# Fitting a minibinder to an oily surface with charged edges

The putative pre-16S rRNA nuclease of Heliobacterium modesticaldum poses a mixed chemical problem. At this site, leucines and valines line a helix, a tryptophan sits on a neighboring loop, and charged residues surround both. A binder has to cover the oily surface without stranding polar groups that would otherwise be in water.

Target sequence: MRIMGLDVGDKTIGVAVSDLMGWTAQGVATIRRSRLAADLEHLRELVKTYEVERIVCGLPRNMNGTYGPRAEGIRKFGSLVEKKLNIPVDYWDERLTTVAAQKTLIAGDLSRAKRKQVVDKLAAVLILQNYMDAKAHLAAKEQSKETSE

Starting binder: SEEKKEVMKKIEAYLDFGKNALDKFIERADDEEIRAIGELLKTIVEKRQKAIRRVADKITVEELEELFEIIKKQNEEEFKELFEEYERAKRSQ

Predicted structure:
Amino acid sequence: MRIMGLDVGDKTIGVAVSDLMGWTAQGVATIRRSRLAADLEHLRELVKTYEVERIVCGLPRNMNGTYGPRAEGIRKFGSLVEKKLNIPVDYWDERLTTVAAQKTLIAGDLSRAKRKQVVDKLAAVLILQNYMDAKAHLAAKEQSKETSE
Amino acid sequence: SEEKKEVMKKIEAYLDFGKNALDKFIERADDEEIRAIGELLKTIVEKRQKAIRRVADKITVEELEELFEIIKKQNEEEFKELFEEYERAKRSQ
């Protein structure tokens, strides 16, 4: 099962995909956003190319653990992706971590556009890798619980 | 198996070497944005290393070698992008 990770921003979307076994993530694109319909067609092309069966969107939280307007926008975008591309969309809740803090500092006013493209792809990789790691850990925990019970 | 253990030994050495190279790069870079990207990439390499450790006992030696080649390609592409930006910054000095 191949999974696609998205770092959805106002101006760009970082895109990562998993390997065929769903163990590691690779950055594959940074979409420069324009019209919604064009953004969705770019994603459709990538979904087809990589034979994606599931999408996960990073979902930011405020420092106090609440969702803000960015998270609401991502949920709306993800809902349209699910509807228009007919593909399930999950959300990966990013809590405060060292990585989240680094992304915030880097995602500010970067000195070169190329650096932003790299950062967006790496952020998507980390979102997808964290999602896959958490799912694998939960699966292992469920199996260990069954054995010991 | 002994063959799988030898493959894992090569994988661990490759990934440790890459992380050490990133550590040296981060220490020597005089560009805060480049250093921050390096730290992000190091985190990704660490997570890939943990992922392959998690699956190593559950897959065949052939699958492990295939996963290693995938990870090498992933790392090489990302390292290349970072080092190219470092080279541009160095020439701007």

Every complex described here was modelled, and every binding outcome is a prediction drawn from those models, not a measurement.

The 93-residue binder met the target mainly through its second and third helices. Each candidate carried two binder mutations and was compared with the working design, the best so far.

## The helix face and its borders

The first candidate combined Ala36→Val and Ile44→Trp, both in helix 2. Ala36 had touched target Ile106, while Ile44 lay against target Leu122, Val125 and Leu126. The modelled interaction got much weaker, and no reliable binding arrangement emerged. Both replacements added bulk, so crowding is a plausible cause.

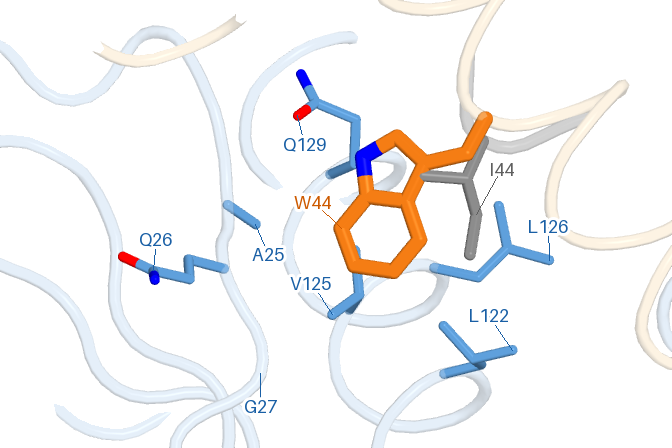
Ile44→Trp overlaid on the earlier pose near target Leu122, Val125 and Leu126, with the old side chain gray, the new one orange and target residues blue. Each close-up shows one of several predicted models, with close polar atoms joined by dashes; the text counts only contacts that most of the models share.

Next came Lys47→Glu and Val55→Met. Lys47 had rested on target Leu126 and Gln129 and hydrogen-bonded to Asn130; Val55 touched target Trp23. Predicted binding was essentially unchanged, and the working design stayed. Glu47 kept the Leu126 contact but lost the hydrogen bond and sat near the like-charged target Asp133, while Met55 still reached Trp23. New contacts from binder Thr43 and Glu63 may have compensated.

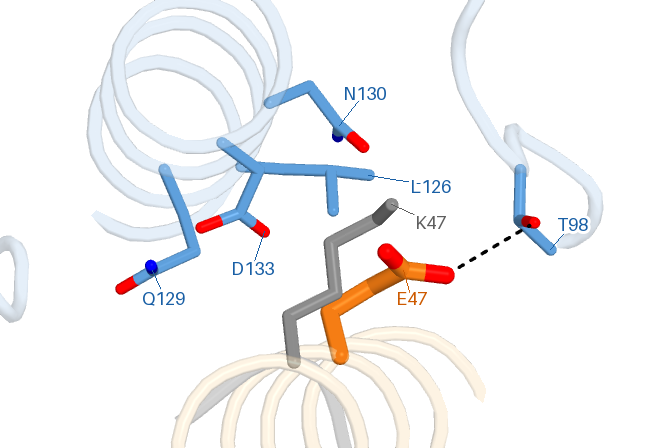
Lys47→Glu beside target Leu126, Gln129, Asn130 and Asp133.

Glu33→Asp was paired with Ile59→Met. Glu33 had touched target Leu110, hydrogen-bonded to the backbone and side chain of Ser111, and formed a salt bridge with Arg115. Ile59, in a binder loop, lay on target Trp23. The pair was computed to be unfavorable. Met59 stayed on Trp23 and Asp33 kept the salt bridge, but the Ser111 bonds disappeared, suggesting that aspartate was too short to serve both partners.

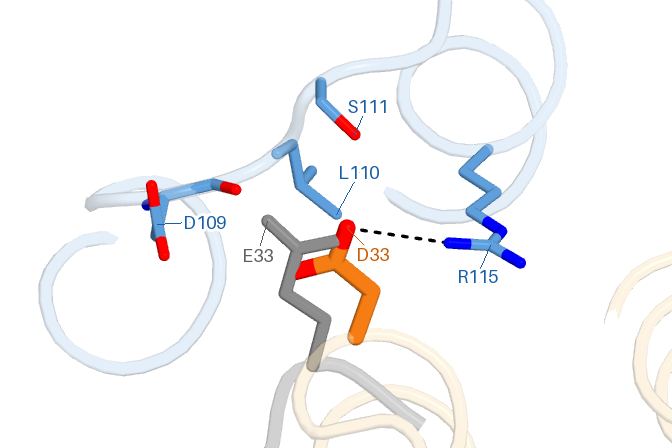
Glu33→Asp with target Leu110, Ser111 and Arg115.

## Around target Leu122

Leu40→Ala and Leu67→Phe altered a helix 2 contact with target Leu122 and a helix 3 contact with target Trp23. The result was computed to be strongly unfavorable, with no trustworthy pose. Alanine may have left a gap over Leu122, though the phenylalanine could also have been responsible.

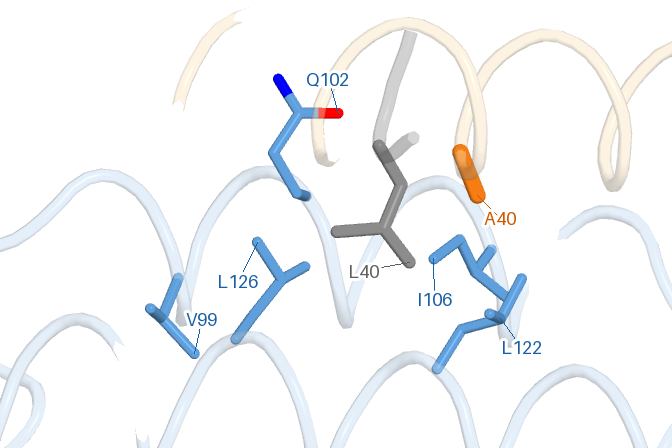
Leu40→Ala near target Gln102, Leu122 and Leu126.

Another candidate carried Leu40→Thr, again over target Leu122, with Ile71→Val, whose original side chain touched target Thr24. Predicted binding fell sharply. Both contacts survived, and Thr40 added a hydrogen bond to target Gln102, although binder Glu85 lost its salt bridge to target Arg112. The new bond probably could not make up for two smaller side chains burying less oily surface.

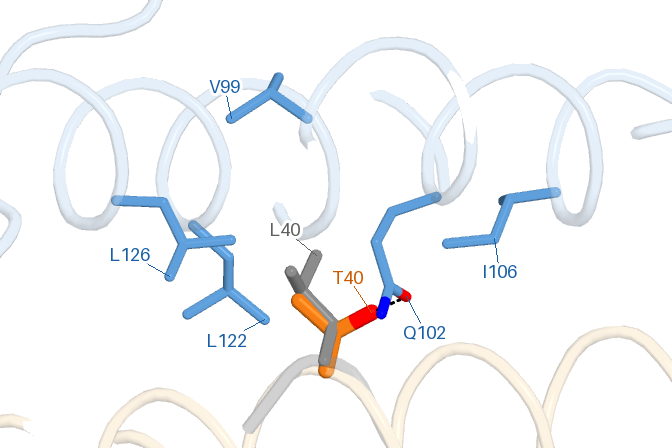
Leu40→Thr among target Gln102, Ile106 and Leu122.

Leu40→Phe changed the same Leu122 contact, together with Arg48→Glu, at a residue that had hydrogen-bonded to the backbone of target Ala25. The modelled interaction became far weaker, and the binder could not be placed with confidence. A rigid ring may have fitted poorly, and glutamate cannot donate a hydrogen bond as arginine does.

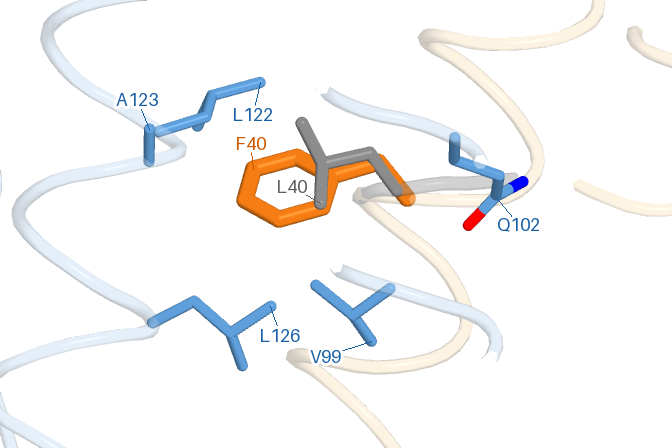
Leu40→Phe overlaid on the earlier pose near target Gln102, Leu122 and Ala123.

Ile37→Leu came with Glu78→Lys. Ile37 had nestled against target Arg115 and Val119, and Glu78 reached from helix 3 to target Leu122. This combination was computed to be highly unfavorable and gave no dependable complex. The altered branching at 37, the reversed charge at 78, or both could have been the cause.

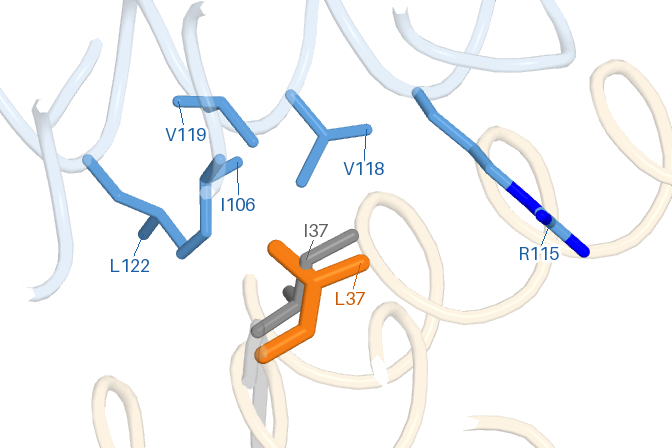
Ile37→Leu overlaid on the earlier pose beside target Arg115, Val118 and Val119.

Leu40→Met was then combined with Ala51→Val. Leu40 had leaned on target Leu122, whereas Ala51 only grazed target Trp23, Thr24, Gln129 and Asp133. The modelled interaction got stronger, and this became the working design. Met40 spread across target Gln102, Leu122, Ala123 and Leu126, and Val51 settled against Trp23 and Thr24. Both apparently filled spare room, with methionine perhaps supplying reach that alanine and threonine lacked and flexibility that phenylalanine lacked.

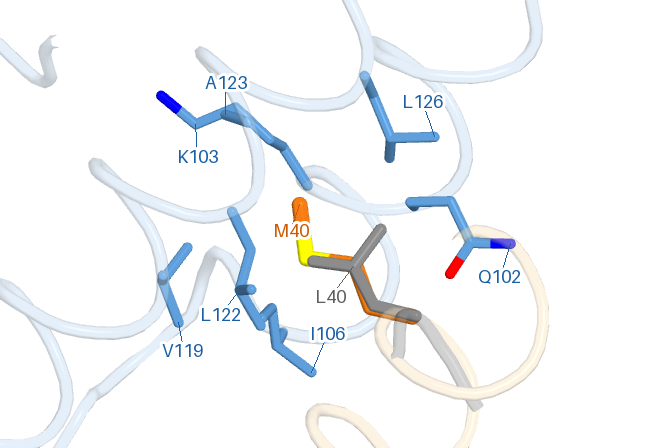
Leu40→Met with target Gln102, Leu122, Ala123 and Leu126.

## The polar rim

On that new background came Glu39→Asp and Lys47→Leu. Glu39 had merely brushed target Gln102; Lys47 lay along target Leu126 and Gln129 and bonded to Asn130. The pair was computed to be very unfavorable. Asp39 made no lasting contact, and Leu47 only skimmed its neighbors. Since glutamate at 47 had been tolerated without the Asn130 bond, losing the firm Leu126 contact may have mattered more.

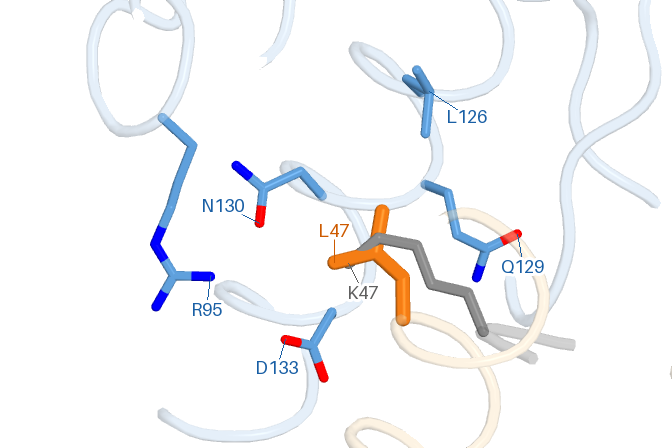
Lys47→Leu near target Leu126, Gln129 and Asn130.

Asp31→Gly and Arg54→Gln replaced the residues forming salt bridges with target Arg115 and Asp133, respectively. The modelled interaction weakened greatly. Neither new residue held onto the target, and binder Glu81 and Glu85 also lost salt bridges to target Lys114 and Arg112. Charge pairing at the rim seemed to matter, though no single pair could be singled out.

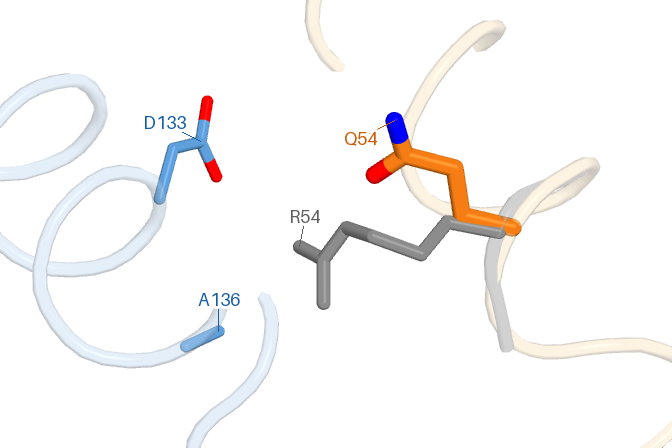
Arg54→Gln beside target Asp133 and Ala136.

## The nonpolar center and its flanking loop

Ile37→Arg changed the residue against target Arg115 and Val119, while Glu66→Ile changed one touching target Met21. Predicted binding dropped steeply, leaving no credible pose. An arginine at 37 would bring positive charge up against Arg115, a likely source of repulsion.

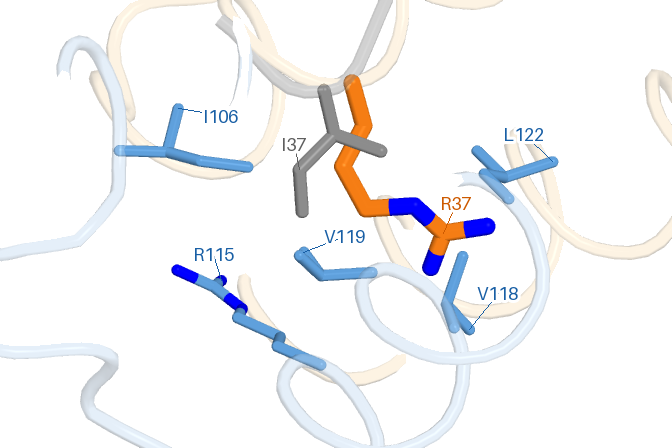
Ile37→Arg overlaid on the earlier pose near target Arg115, Val119 and Leu122.

The following candidate joined Ile59→Asp, at a contact with target Trp23, to Glu78→Thr, at a contact with target Leu122. It was computed to be strongly unfavorable. Neither replacement kept a stable contact, and the binder shifted, separating its Ala36 from target Ile106 and its Met40 from target Gln102. Aspartate is a poor cover for a tryptophan ring, and threonine may have lacked the necessary reach.

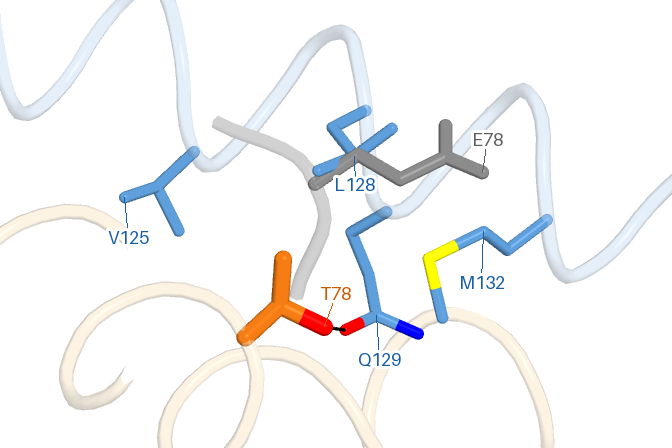
Glu78→Thr, with the old binder overlaid on the new pose, near target Val125, Leu128, Gln129 and Met132.

Ala36→Glu and Ile44→Asn revisited the residues facing target Ile106 and the target's Leu122, Val125 and Leu126 cluster. The modelled interaction was much weaker, with no convincing placement of the binder. Burying polar groups against these side chains would probably cost them their water without offering new hydrogen bonds.

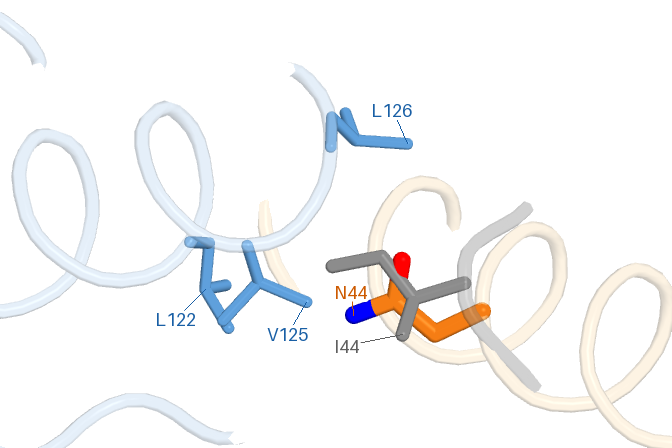
Ile44→Asn overlaid on the earlier pose against target Leu122, Val125 and Leu126.

Leu41→Ile was tested with Leu67→Arg. In the working design, Leu41 had no persistent target contact, and Leu67 touched target Met21 and Trp23. The pair was computed to be favorable and was carried into the working design. Ile41 reached target Leu122, while Arg67 stayed against Trp23 and formed a salt bridge with target Asp19. Arginine plausibly suited this spot because, unlike leucine or phenylalanine, it could both cover the ring and pair with the acid, though Ile41 may share the credit.

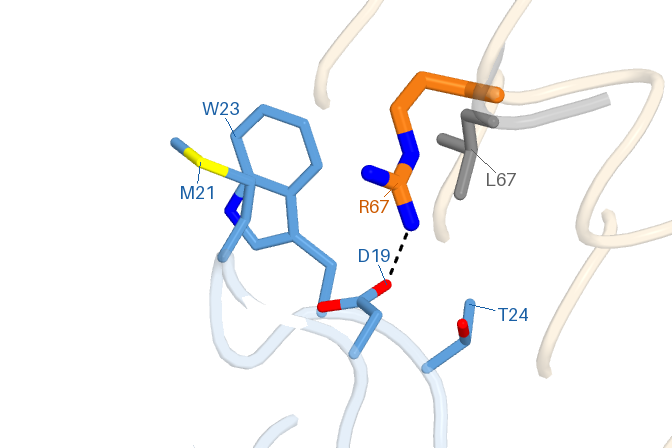
Leu67→Arg with target Asp19, Met21, Trp23 and Thr24.

## Where the target's strand and loops meet its helices

Lys47→Pro and Glu78→Arg came next. Lys47 still engaged target Leu126, Gln129 and Asn130, and Glu78 touched target Leu122. The modelled interaction got far weaker. Pro47 hardly reached Gln129, and Arg78 hydrogen-bonded to the backbone of target Ala25, which binder Arg48 no longer held. Proline may also have distorted helix 2, since it cannot donate a backbone hydrogen bond.

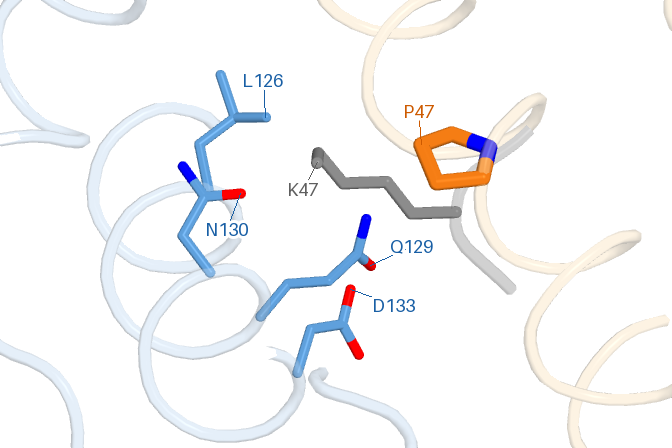
Lys47→Pro near target Leu126, Gln129 and Asn130.

Glu78→Arg, at the Leu122 contact, was also paired with Ile34→Val, at a contact with target Arg115. This was computed to be very unfavorable. Val34 scarcely met Arg115, while Arg78 left Leu122 to bond with target Gln26 and the Ala25 backbone. Binder Arg48 again lost its Ala25 bond, suggesting that the two arginines competed for one partner.

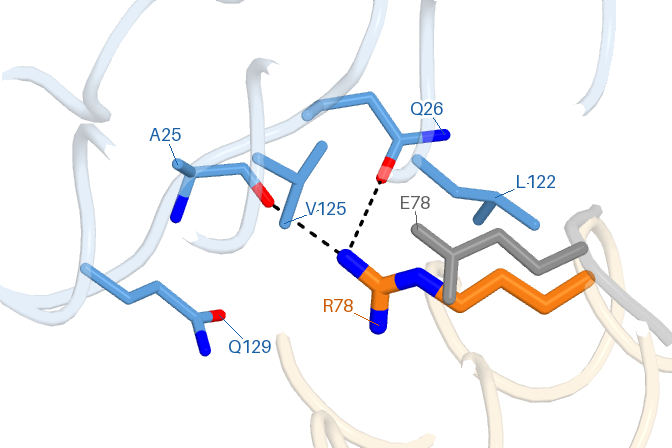
Glu78→Arg with target Ala25, Gln26 and Leu122.

Met40→Leu restored the original residue, alongside Val51→Arg. Met40 now touched target Gln102, Val119, Leu122 and Ala123, with a backbone hydrogen bond to Gln102; Val51 sat on target Trp23 and Thr24. Predicted binding weakened. Leu40 reached only Gln102 and Leu122. Arg51 gained a salt bridge to target Asp133 and a bond to the Trp23 backbone, but binder Val55 lost contact with Trp23. The polar gains apparently did not repay the lost packing.

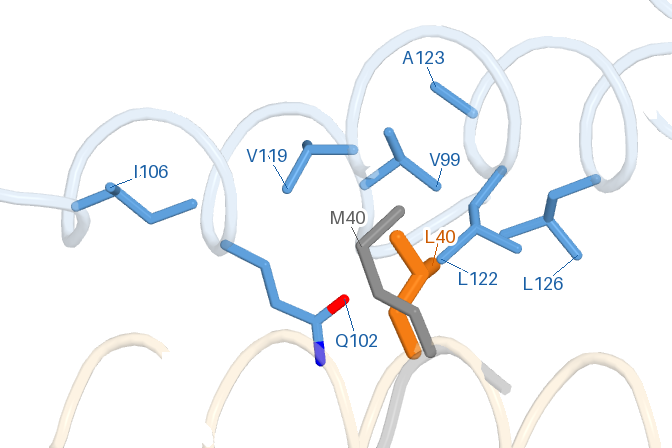
Met40→Leu among target Gln102, Val119, Leu122 and Ala123.

Glu33→Gln was combined with Glu78→Lys. Glu33 had bridged target Ser111 and Arg115, and Glu78 lay against target Leu122. The modelled interaction became much weaker. Gln33 hydrogen-bonded to Arg115 and the backbone of target Ile106 but lost the salt bridge and the Ser111 bonds. Lys78 still touched Leu122, so any cost there may have come from its charge, given the target's nearby lysines and arginines.

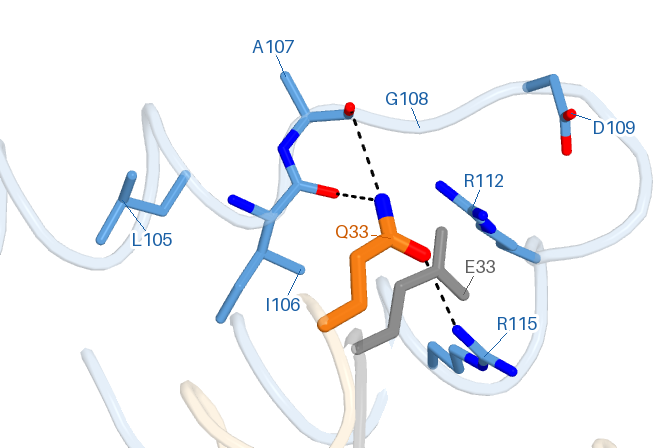
Glu33→Gln near target Ile106, Arg112 and Arg115.

## The whole interface

The best design carried Leu40→Met, Leu41→Ile, Ala51→Val and Leu67→Arg. It was predicted to bind far better than the starting design, with a confidently modelled interface.

Final binder: SEEKKEVMKKIEAYLDFGKNALDKFIERADDEEIRAIGEMIKTIVEKRQKVIRRVADKITVEELEERFEIIKKQNEEEFKELFEEYERAKRSQ

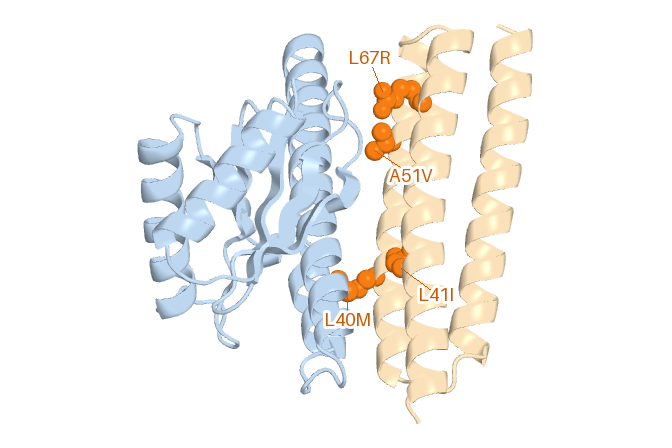
The final complex, with the target pale blue, the binder pale orange and the side chains that differ from the start shown as orange spheres.

Because mutations came in pairs, the preferences at individual positions remain inferences. At the center, the predictions favor fitted aliphatic side chains: binder Ile37, Ile41 and Ile44 against the target helix bearing Val119, Leu122 and Leu126, with a long, flexible Met40 beside them and a small Ala36 against target Ile106. Around target Trp23, they favor nonpolar cover from binder Val51, Val55 and Ile59, plus Arg67 reaching target Asp19.

At the basic edge, they favor acids at binder positions 31, 33, 81 and 85, with a full-length glutamate at 33 to span target Ser111 and Arg115. They also favor keeping binder Arg48 on the target's Ala25 backbone, a long side chain at 47 along target Leu126, and Glu78, since every candidate that replaced it fared far worse.

The predictions argue against aromatic bulk, shortened side chains or buried polar groups in the center, against proline within helix 2, and against positive charge facing target Arg115. On this surface, a new hydrogen bond or salt bridge was predicted to help only when the surrounding nonpolar contacts largely held.